Interviewer: The starting design is a 71-residue minibinder against a prolyl 4-hydroxylase alpha subunit domain-containing protein from Actinomycetes.

The target is: MSTPLVSFDHTTAEDAPFRWYHVHDTFAPAEARALRETFPRDGFRMVTRTGTDKSYAMYHRQLHPVDDAEAGAAGLAGPWRRLVAEVTGPAYRTAVAGLTGLPVGDAPVEVNVWRYGGSCWLDPHVDKPEKLVTHVLYFNEAWPTGRGGDLLLLGSSSGADVVRRVAPVANTGVLLVRGEESWHAVERVREEAGGLERLSAQVVFRRG

The binder is: SEEDEKEERVQEYMKQIKKLRQELGYPSFDKVVDLFKEHVKKEGDKNDREVDDLEFYKRISEFLEERKKQQ

Modelled complex:
């Protein structure tokens, strides 16, 4: 049997401001590098909304499930094909269930990648009620202090009510357990010469 | 292709935004986005819908043009 790509061995469970997990050393170093270097560059669409209740701007590509046109998946490099296969499979589901106690074994799963370029953001929100848990994986080799782009875990709907700030540093991630008060945001990524982008993947489990 | 033509129009709006920002004396695109978000919030939910990058940059460009007219 092949060695799993994703490890939860270095995971801290948190209960404030809501239930979440901070994951370190998600991948072996060589795999983390391969995934970063081959992060998808094609097939993204910018999505943006500037309403009072929903406000965001970022680049999105769904990796799983893919529409019948399967062309969207054809451009993935080998490391990414392996990751998608693993996080949609039973061993990963067992690991998430063991870590969280949540019933993800038969839950529908969606895999997305996100790019936040300069001035991209995600304002405070709670995930849709049907979400159980979202595993966010980060891929940037380095992320400068003061760049923005931190995940903000909030005590309320107010963006000023920051309880915890998580930088999107490579080979780390979070699991966010959806609750009525699981408020979070992505701080706007500041415009910079050279175009450094915040890179993440999300594995989303929904109630059946 | 239609996607290539859309990307060209996006780049044209981004160039126009940079020019308008500089003429208006705003220090960065980040400042423009702050002002744009504040402007849209004051209008309420009249334009609250998900849009793509072409429409996003078009709306910002139009916002800056209107600001310039009011100077």
């Amino acid at each position: 049997m092949s060695t799993p790509l994703v490890s939860f061995d270095h995971t801290t469970a948190e209960d404030a401001p809501f239930r979440w997990y901070h994951v370190h050393d998600t991948f072996a170093p060589a795999e983390a590098r391969a995934l970063r270097e081959t992060f998808p560059r094609d097939g993204f669409r910018m999505v943006t909304r500037t309403g009072t209740d929903k406000s965001y701007a970022m680049y999105h590509r769904q990796l799983h499930p893919v529409d019948d046109a399967e062309a969207g998946a054809a451009g993935l490099a080998g490391p990414w094909r392996r990751l998608v296969a693993e996080v949609t499979g039973p061993a990963y589901r067992t690991a998430v269930a063991g870590l969280t106690g949540l019933p993800v074994g038969d839950a529908p799963v969606e895999v997305n990648v996100w790019r936040y370029g300069g001035s991209c953001w995600l304002d405070p929100h709670v995930d849709k009620p049907e979400k159980l848990v979202t595993h966010v994986l980060y891929f940037n080799e380095a992320w400068p202090t003061g760049r923005g782009g931190d995940l903000l875990l909030l005590g309320s709907s107010s963006g000023a009510d920051v309880v915890r700030r998580v930088a999107p540093v490579a080979n780390t991630g979070v699991l966010l357990v959806r609750g009525e008060e699981s408020w979070h945001a992505v701080e706007r990524v500041r415009e910079e010469a050279g175009g450094l982008e915040r890179l993440s993947a999300q594995v989303v489990f929904r109630r059946g | 292709s239609e996607e290539d033509e859309k990307e060209e129009r996006v780049q044209e709006y981004m160039k126009q935004i940079k020019k308008l920002r500089q003429e208006l004396g705003y220090p960065s695109f980040d400042k423009v986005v702050d002002l744009f978000k504040e402007h849209v919030k004051k209008e309420g939910d009249k334009n609250d819908r998900e849009v793509d990058d072409l429409e996003f940059y078009k709306r910002i460009s139009e916002f800056l043009e209107e600001r310039k007219k009011q100077q």

How does it sit?

Designer: Every structure and binding outcome here is computed, and none is measured. The binder's second helix lies against target S119, W121, D123 and the stretch around R188. The following loop runs along target V47 to T52, with a backbone hydrogen bond between binder V51 and target T48. The third helix covers target M46.

Interviewer: With that as the current lead, what does R49L do?

Designer: Binder R49, in the loop, only grazes target T48 and the target's own R49. The variant is predicted to bind far worse. It has no reliable placement, and such light contacts don't explain the loss.

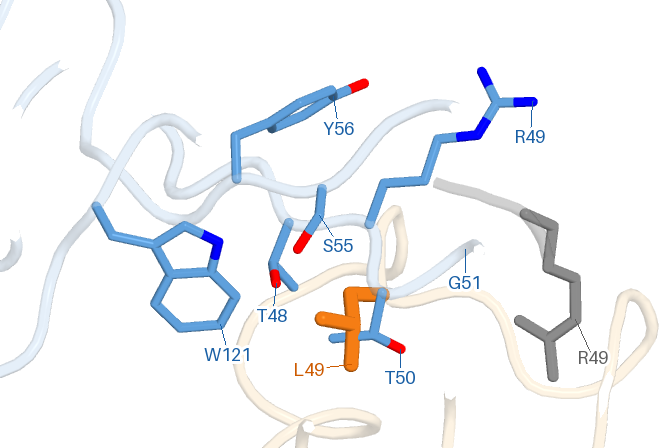
R49L laid onto the earlier pose near target T48 and R49, with the old side chain gray, the new one orange and target residues blue. Each close-up shows one of several predicted models, with close polar atoms joined by dashes; the text goes by what most predictions agree on, which may be fewer bonds.

Interviewer: And E50V, next door?

Designer: Binder E50 rests against target V47 and Y56 and hydrogen-bonds to that tyrosine. The calculation strongly disfavors valine, leaving the binding position uncertain. A short, nonpolar side chain cannot make that bond, which may be the cause.

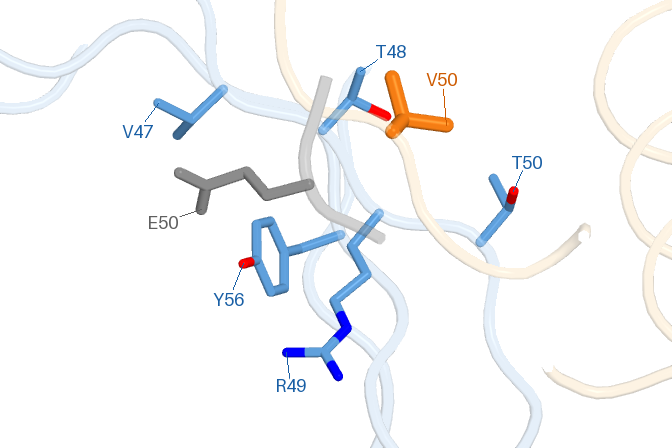
E50V overlaid on the earlier pose, near target V47 and Y56.

Interviewer: What about D53F?

Designer: Binder D53, on the third helix, touches target M46. The swap is computed to be very unfavorable, and no dependable complex emerges. Methionine often welcomes aromatic neighbors, but this ring may be too bulky.

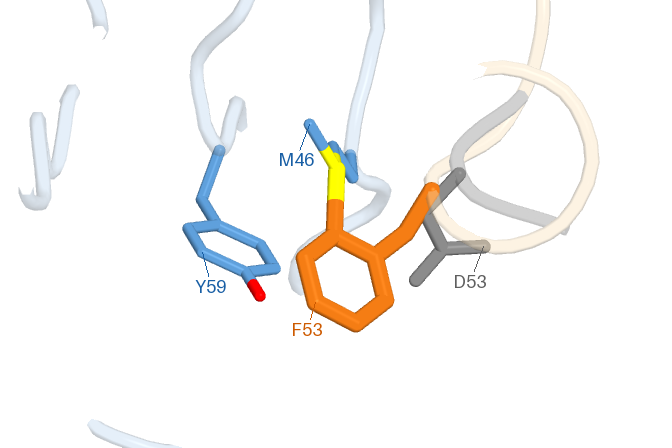
D53F beside target M46 and Y59.

Interviewer: How does S28V fare?

Designer: Binder S28, just before the second helix, brushes target E191. Valine is predicted to be very harmful, and the docking becomes unclear. The contacts offer little explanation, though serine may cap the start of the helix, as valine cannot.

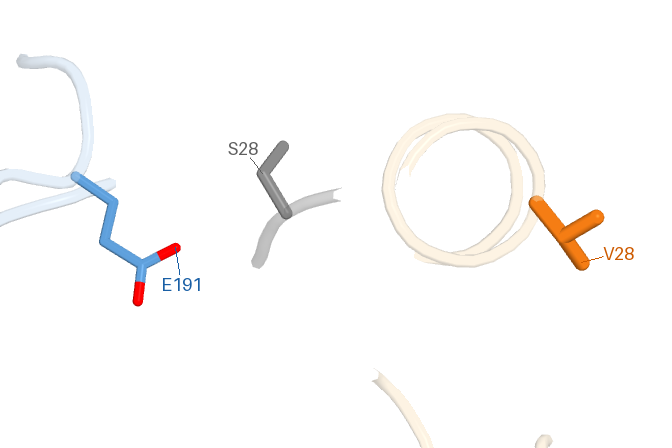
S28V overlaid on the earlier pose, near target E191.

Interviewer: What happens with D48Q?

Designer: In the binder's loop, D48 forms a salt bridge with target R49 and lies against target G51. This variant is predicted to bind much worse. Its placement is unresolved, plausibly because neutral glutamine gives up the charge pairing.

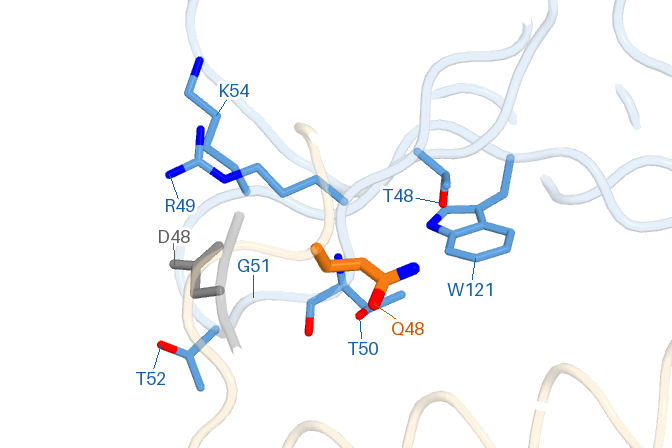
D48Q overlaid on the earlier pose, near target R49 and G51.

Interviewer: And V33Q?

Designer: Binder V33, on the second helix, sits against target W121. Glutamine is heavily disfavored by the calculation, with no trustworthy arrangement to inspect. A longer, polar side chain probably suits the tryptophan less than a compact, hydrophobic one.

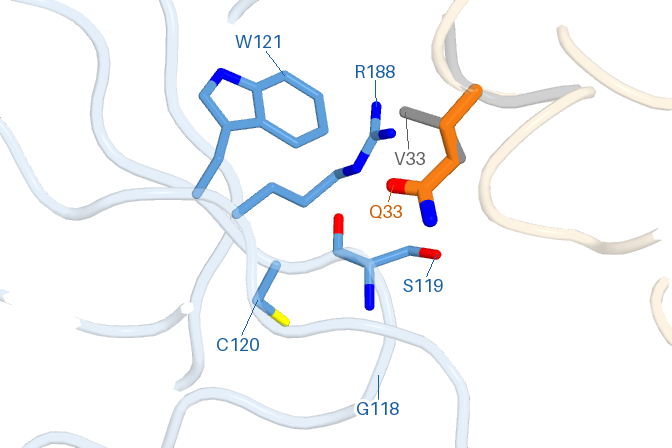
V33Q overlaid on the earlier pose, near target S119, W121 and R188.

Interviewer: What does R49Y give?

Designer: It replaces the binder arginine that skims target T48 and R49. The result is computed to be highly unfavorable, and the pose is uncertain. Tyrosine and leucine both remove a positive charge, which might support the loop's shape.

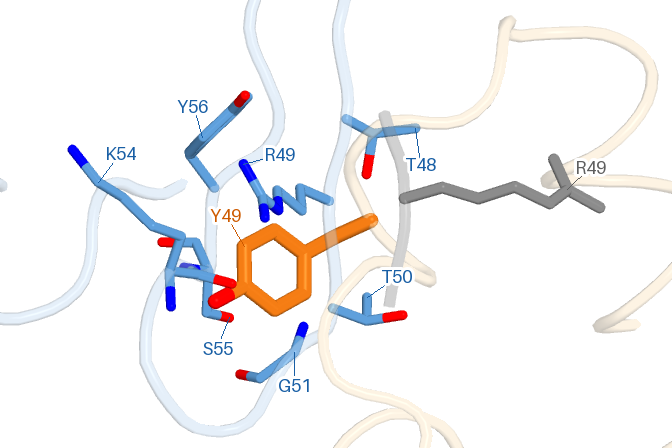
R49Y overlaid on the earlier pose, near target T48 and R49.

Interviewer: How about D45N?

Designer: Binder D45, in the loop, touches target T52 and hydrogen-bonds to its backbone and side chain. Asparagine is predicted to bind far worse, without a settled position. The two residues are similar in size, so the carboxylate's charge or stronger hydrogen bonding may matter.

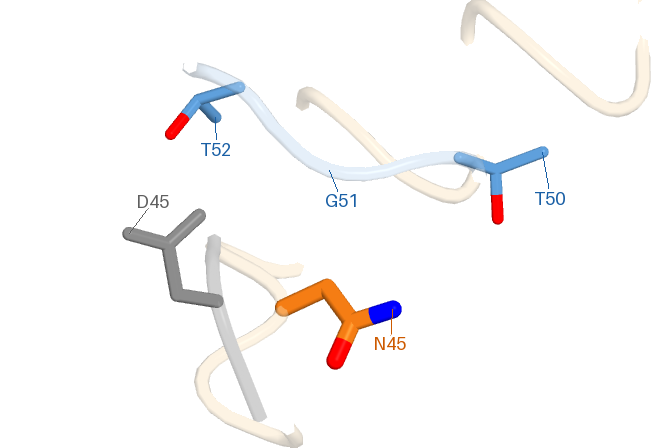
D45N overlaid on the earlier pose, near target T50, G51 and T52.

Interviewer: And F56T?

Designer: Binder F56, on the third helix, nestles among target M46, T48 and W121. The calculation strongly disfavors this swap and cannot place the binder reliably. Threonine is probably too small to span those three residues.

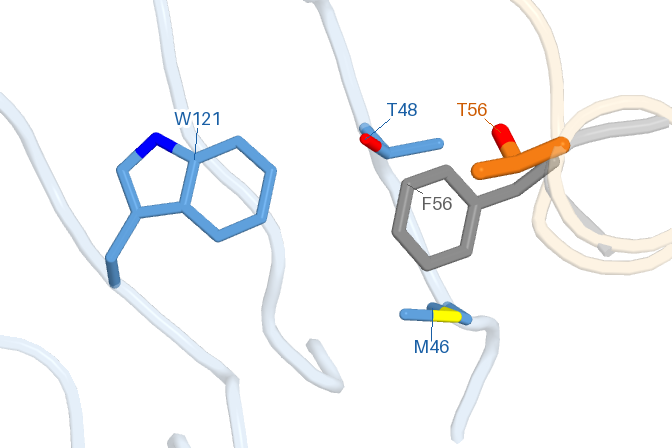
F56T overlaid on the earlier pose, near target M46, T48 and W121.

Interviewer: What comes of D53Y?

Designer: The binder's aspartate here contacts only target M46. Tyrosine is predicted to bind worse, so the starting design is still the current lead. The pose is doubtful, though the penalty is smaller than with phenylalanine. Perhaps the hydroxyl partly offsets an awkward ring.

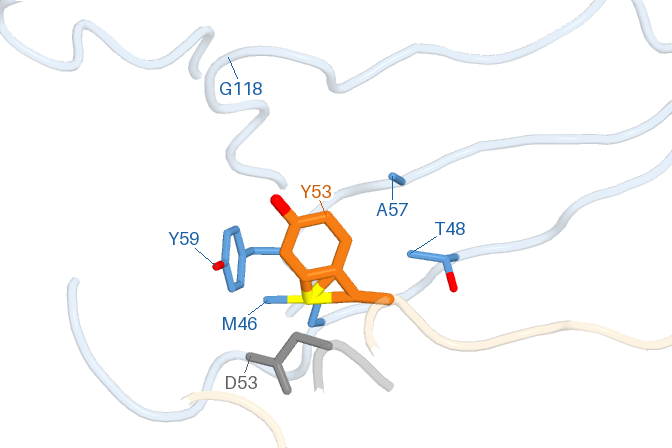
D53Y beside target M46 and Y59.

Interviewer: And D53E?

Designer: This replaces the same aspartate against target M46. The variant is predicted to bind far better and becomes the current lead. Binder E53 keeps that contact and also reaches target Y59, touching it and forming a hydrogen bond. The extra methylene likely brings the carboxylate within range without the bulk of a ring.

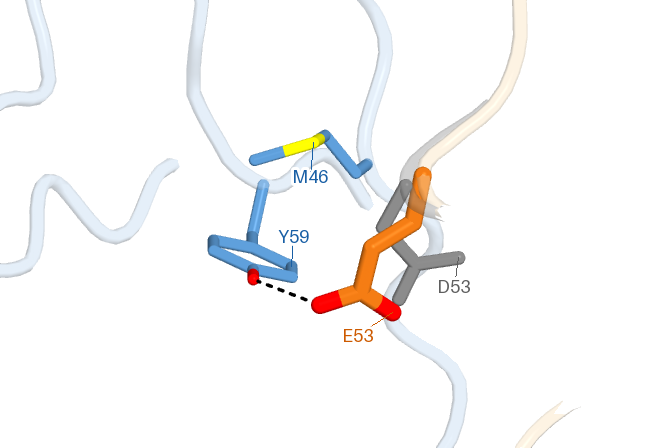
D53E beside target M46 and Y59.

Interviewer: With E53 carried forward, what does D30E do?

Designer: Binder D30, on the second helix, forms a salt bridge with target R188 and hydrogen-bonds to target S119 and the E191 backbone. It lies against target R188, R190 and E191, close to the negative charges of E191 and E192. Lengthening it is predicted to be very harmful. Glutamate keeps the packing and the backbone bond but loses the salt bridge and the S119 bond, while binder F29 loses its backbone hydrogen bond to target E191. This site seems spaced for the shorter acid.

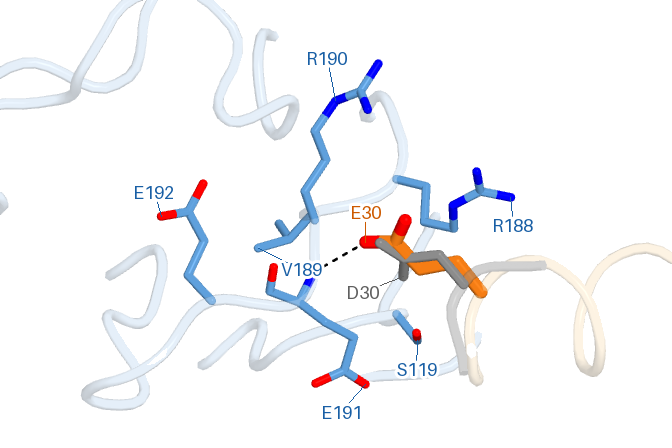
D30E among target S119, R188, R190 and E191.

Interviewer: What about R49K?

Designer: Binder R49 still makes only glancing contact with target T48 and R49. Lysine is predicted to be harmless but no better, so the current lead keeps arginine. The same faint contacts persist. Alongside leucine and tyrosine, this suggests a role for a flexible, positive side chain.

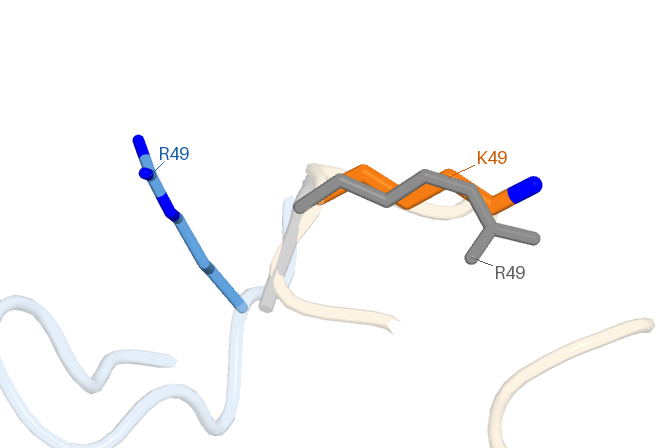
Binder R49K beside target R49.

Interviewer: How does K37Q compare?

Designer: Binder K37, on the second helix, lies along target W121 and forms a salt bridge with target D123. The swap is computed to be unfavorable. Glutamine still touches W121 and gains a hydrogen bond to target R188, but the bridge is gone. Binder V33 shifts from target W121 to S119 and R188, binder D30 trades packing against R188 for a backbone hydrogen bond, and binder F29 loses its bond to target E191. The new contacts apparently don't repay those losses.

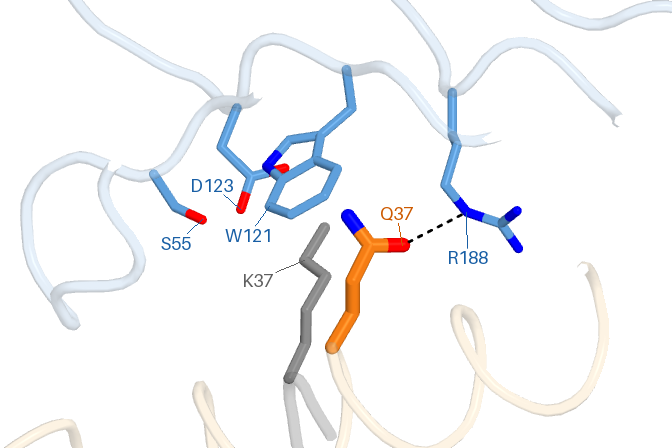
K37Q among target W121, D123 and R188.

Interviewer: And D45L?

Designer: In the current lead, binder D45 only brushes target T50, G51 and T52. Leucine is predicted to bind much worse, with no clear docking position. Those contacts hardly account for it, but leucine and asparagine both remove the negative charge, a possible common cause.

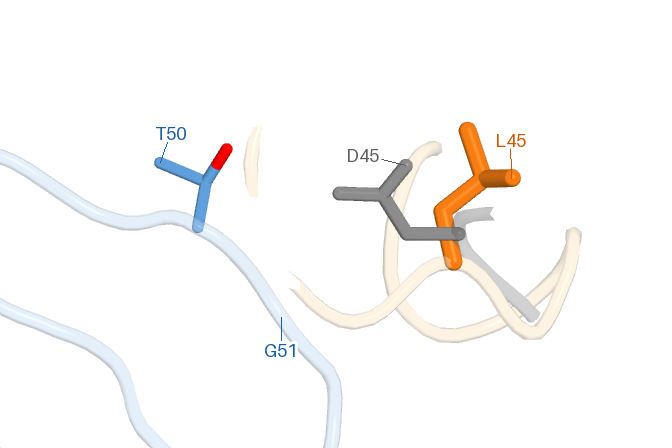
D45L overlaid on the earlier pose, near target T50 and G51.

Interviewer: What does D48Y do?

Designer: Binder D48 still pairs with target R49 and touches target G51. Tyrosine is sharply disfavored by the calculation, and the complex is poorly defined. As with glutamine, losing the salt bridge is the likely cost.

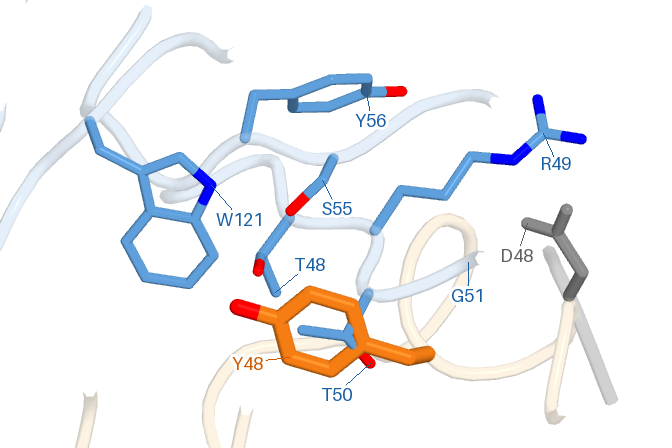
D48Y overlaid on the earlier pose, near target R49 and G51.

Interviewer: How about K37I?

Designer: That removes the binder lysine contacting target W121 and D123. It is predicted to be harmful. Isoleucine keeps the tryptophan contact, and binder K41 takes up a salt bridge with D123. Binder V33 gains contact with target R188, while binder F29 and D30 change as they do with glutamine. Both swaps suggest that the charge is best supplied from position 37.

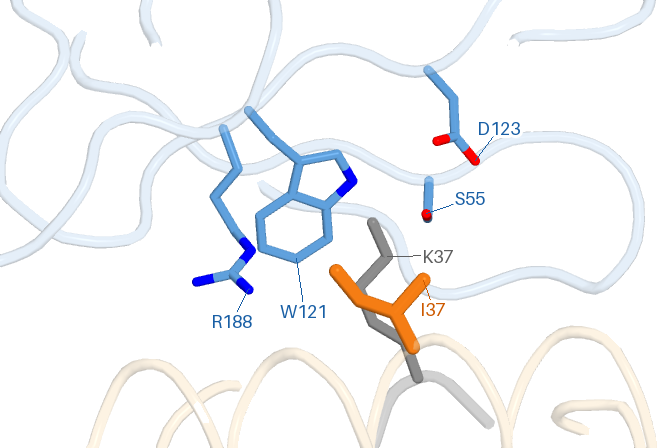
K37I among target W121, D123 and R188.

Interviewer: And F56Y?

Designer: The binder's phenylalanine sits against target M46, T48 and W121. Tyrosine is predicted to bind better, making this variant the current lead. It touches the same three residues, presumably preserving the ring packing that threonine cannot offer. No new hydrogen bond appears for the hydroxyl, so its contacts don't explain the gain.

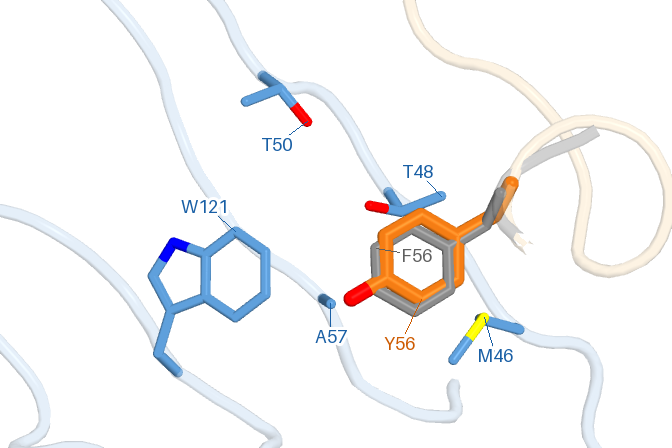
F56Y among target M46, T48 and W121.

Interviewer: Which design comes out best overall?

Designer: D53E+F56Y, which is predicted to bind far better than the start and has a confidently modelled interface.

Its sequence is: SEEDEKEERVQEYMKQIKKLRQELGYPSFDKVVDLFKEHVKKEGDKNDREVDELEYYKRISEFLEERKKQQ

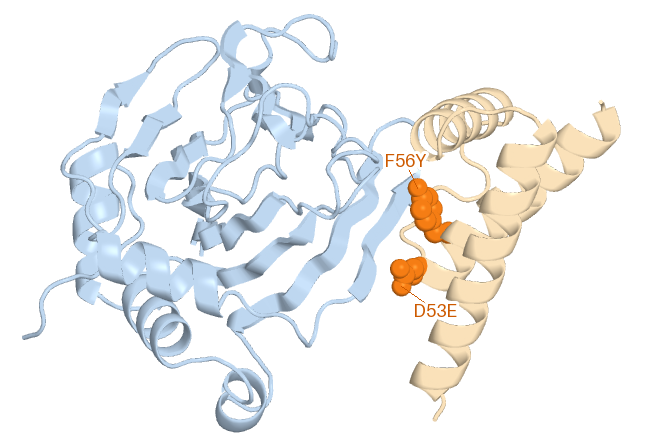
The whole final complex, with the target pale blue, the binder pale orange and the D53E+F56Y side chains as orange spheres.

Interviewer: What does this target want from a binder?

Designer: On the binder's third helix, the predictions favor glutamate at 53, reaching target Y59, and an aromatic ring at 56, preferably tyrosine, over target M46, T48 and W121. On the second helix, they favor a short aspartate at 30 for target S119 and R188, compact valine at 33 against target W121, and lysine at 37 for target D123.

In the binder's loops, they favor serine at 28, arginine or lysine at 49, and acids at 45, 48 and 50. In the final model, those acids meet target T52, R49 and Y56 respectively, and binder E50 also forms a salt bridge with target R45.

The predictions argue against neutralizing those charged binder positions, putting a ring at 53, shrinking the residue at 56 or making 33 longer and polar. Reach has to be judged site by site, since the same aspartate-to-glutamate swap is strongly favored at 53 and strongly disfavored at 30.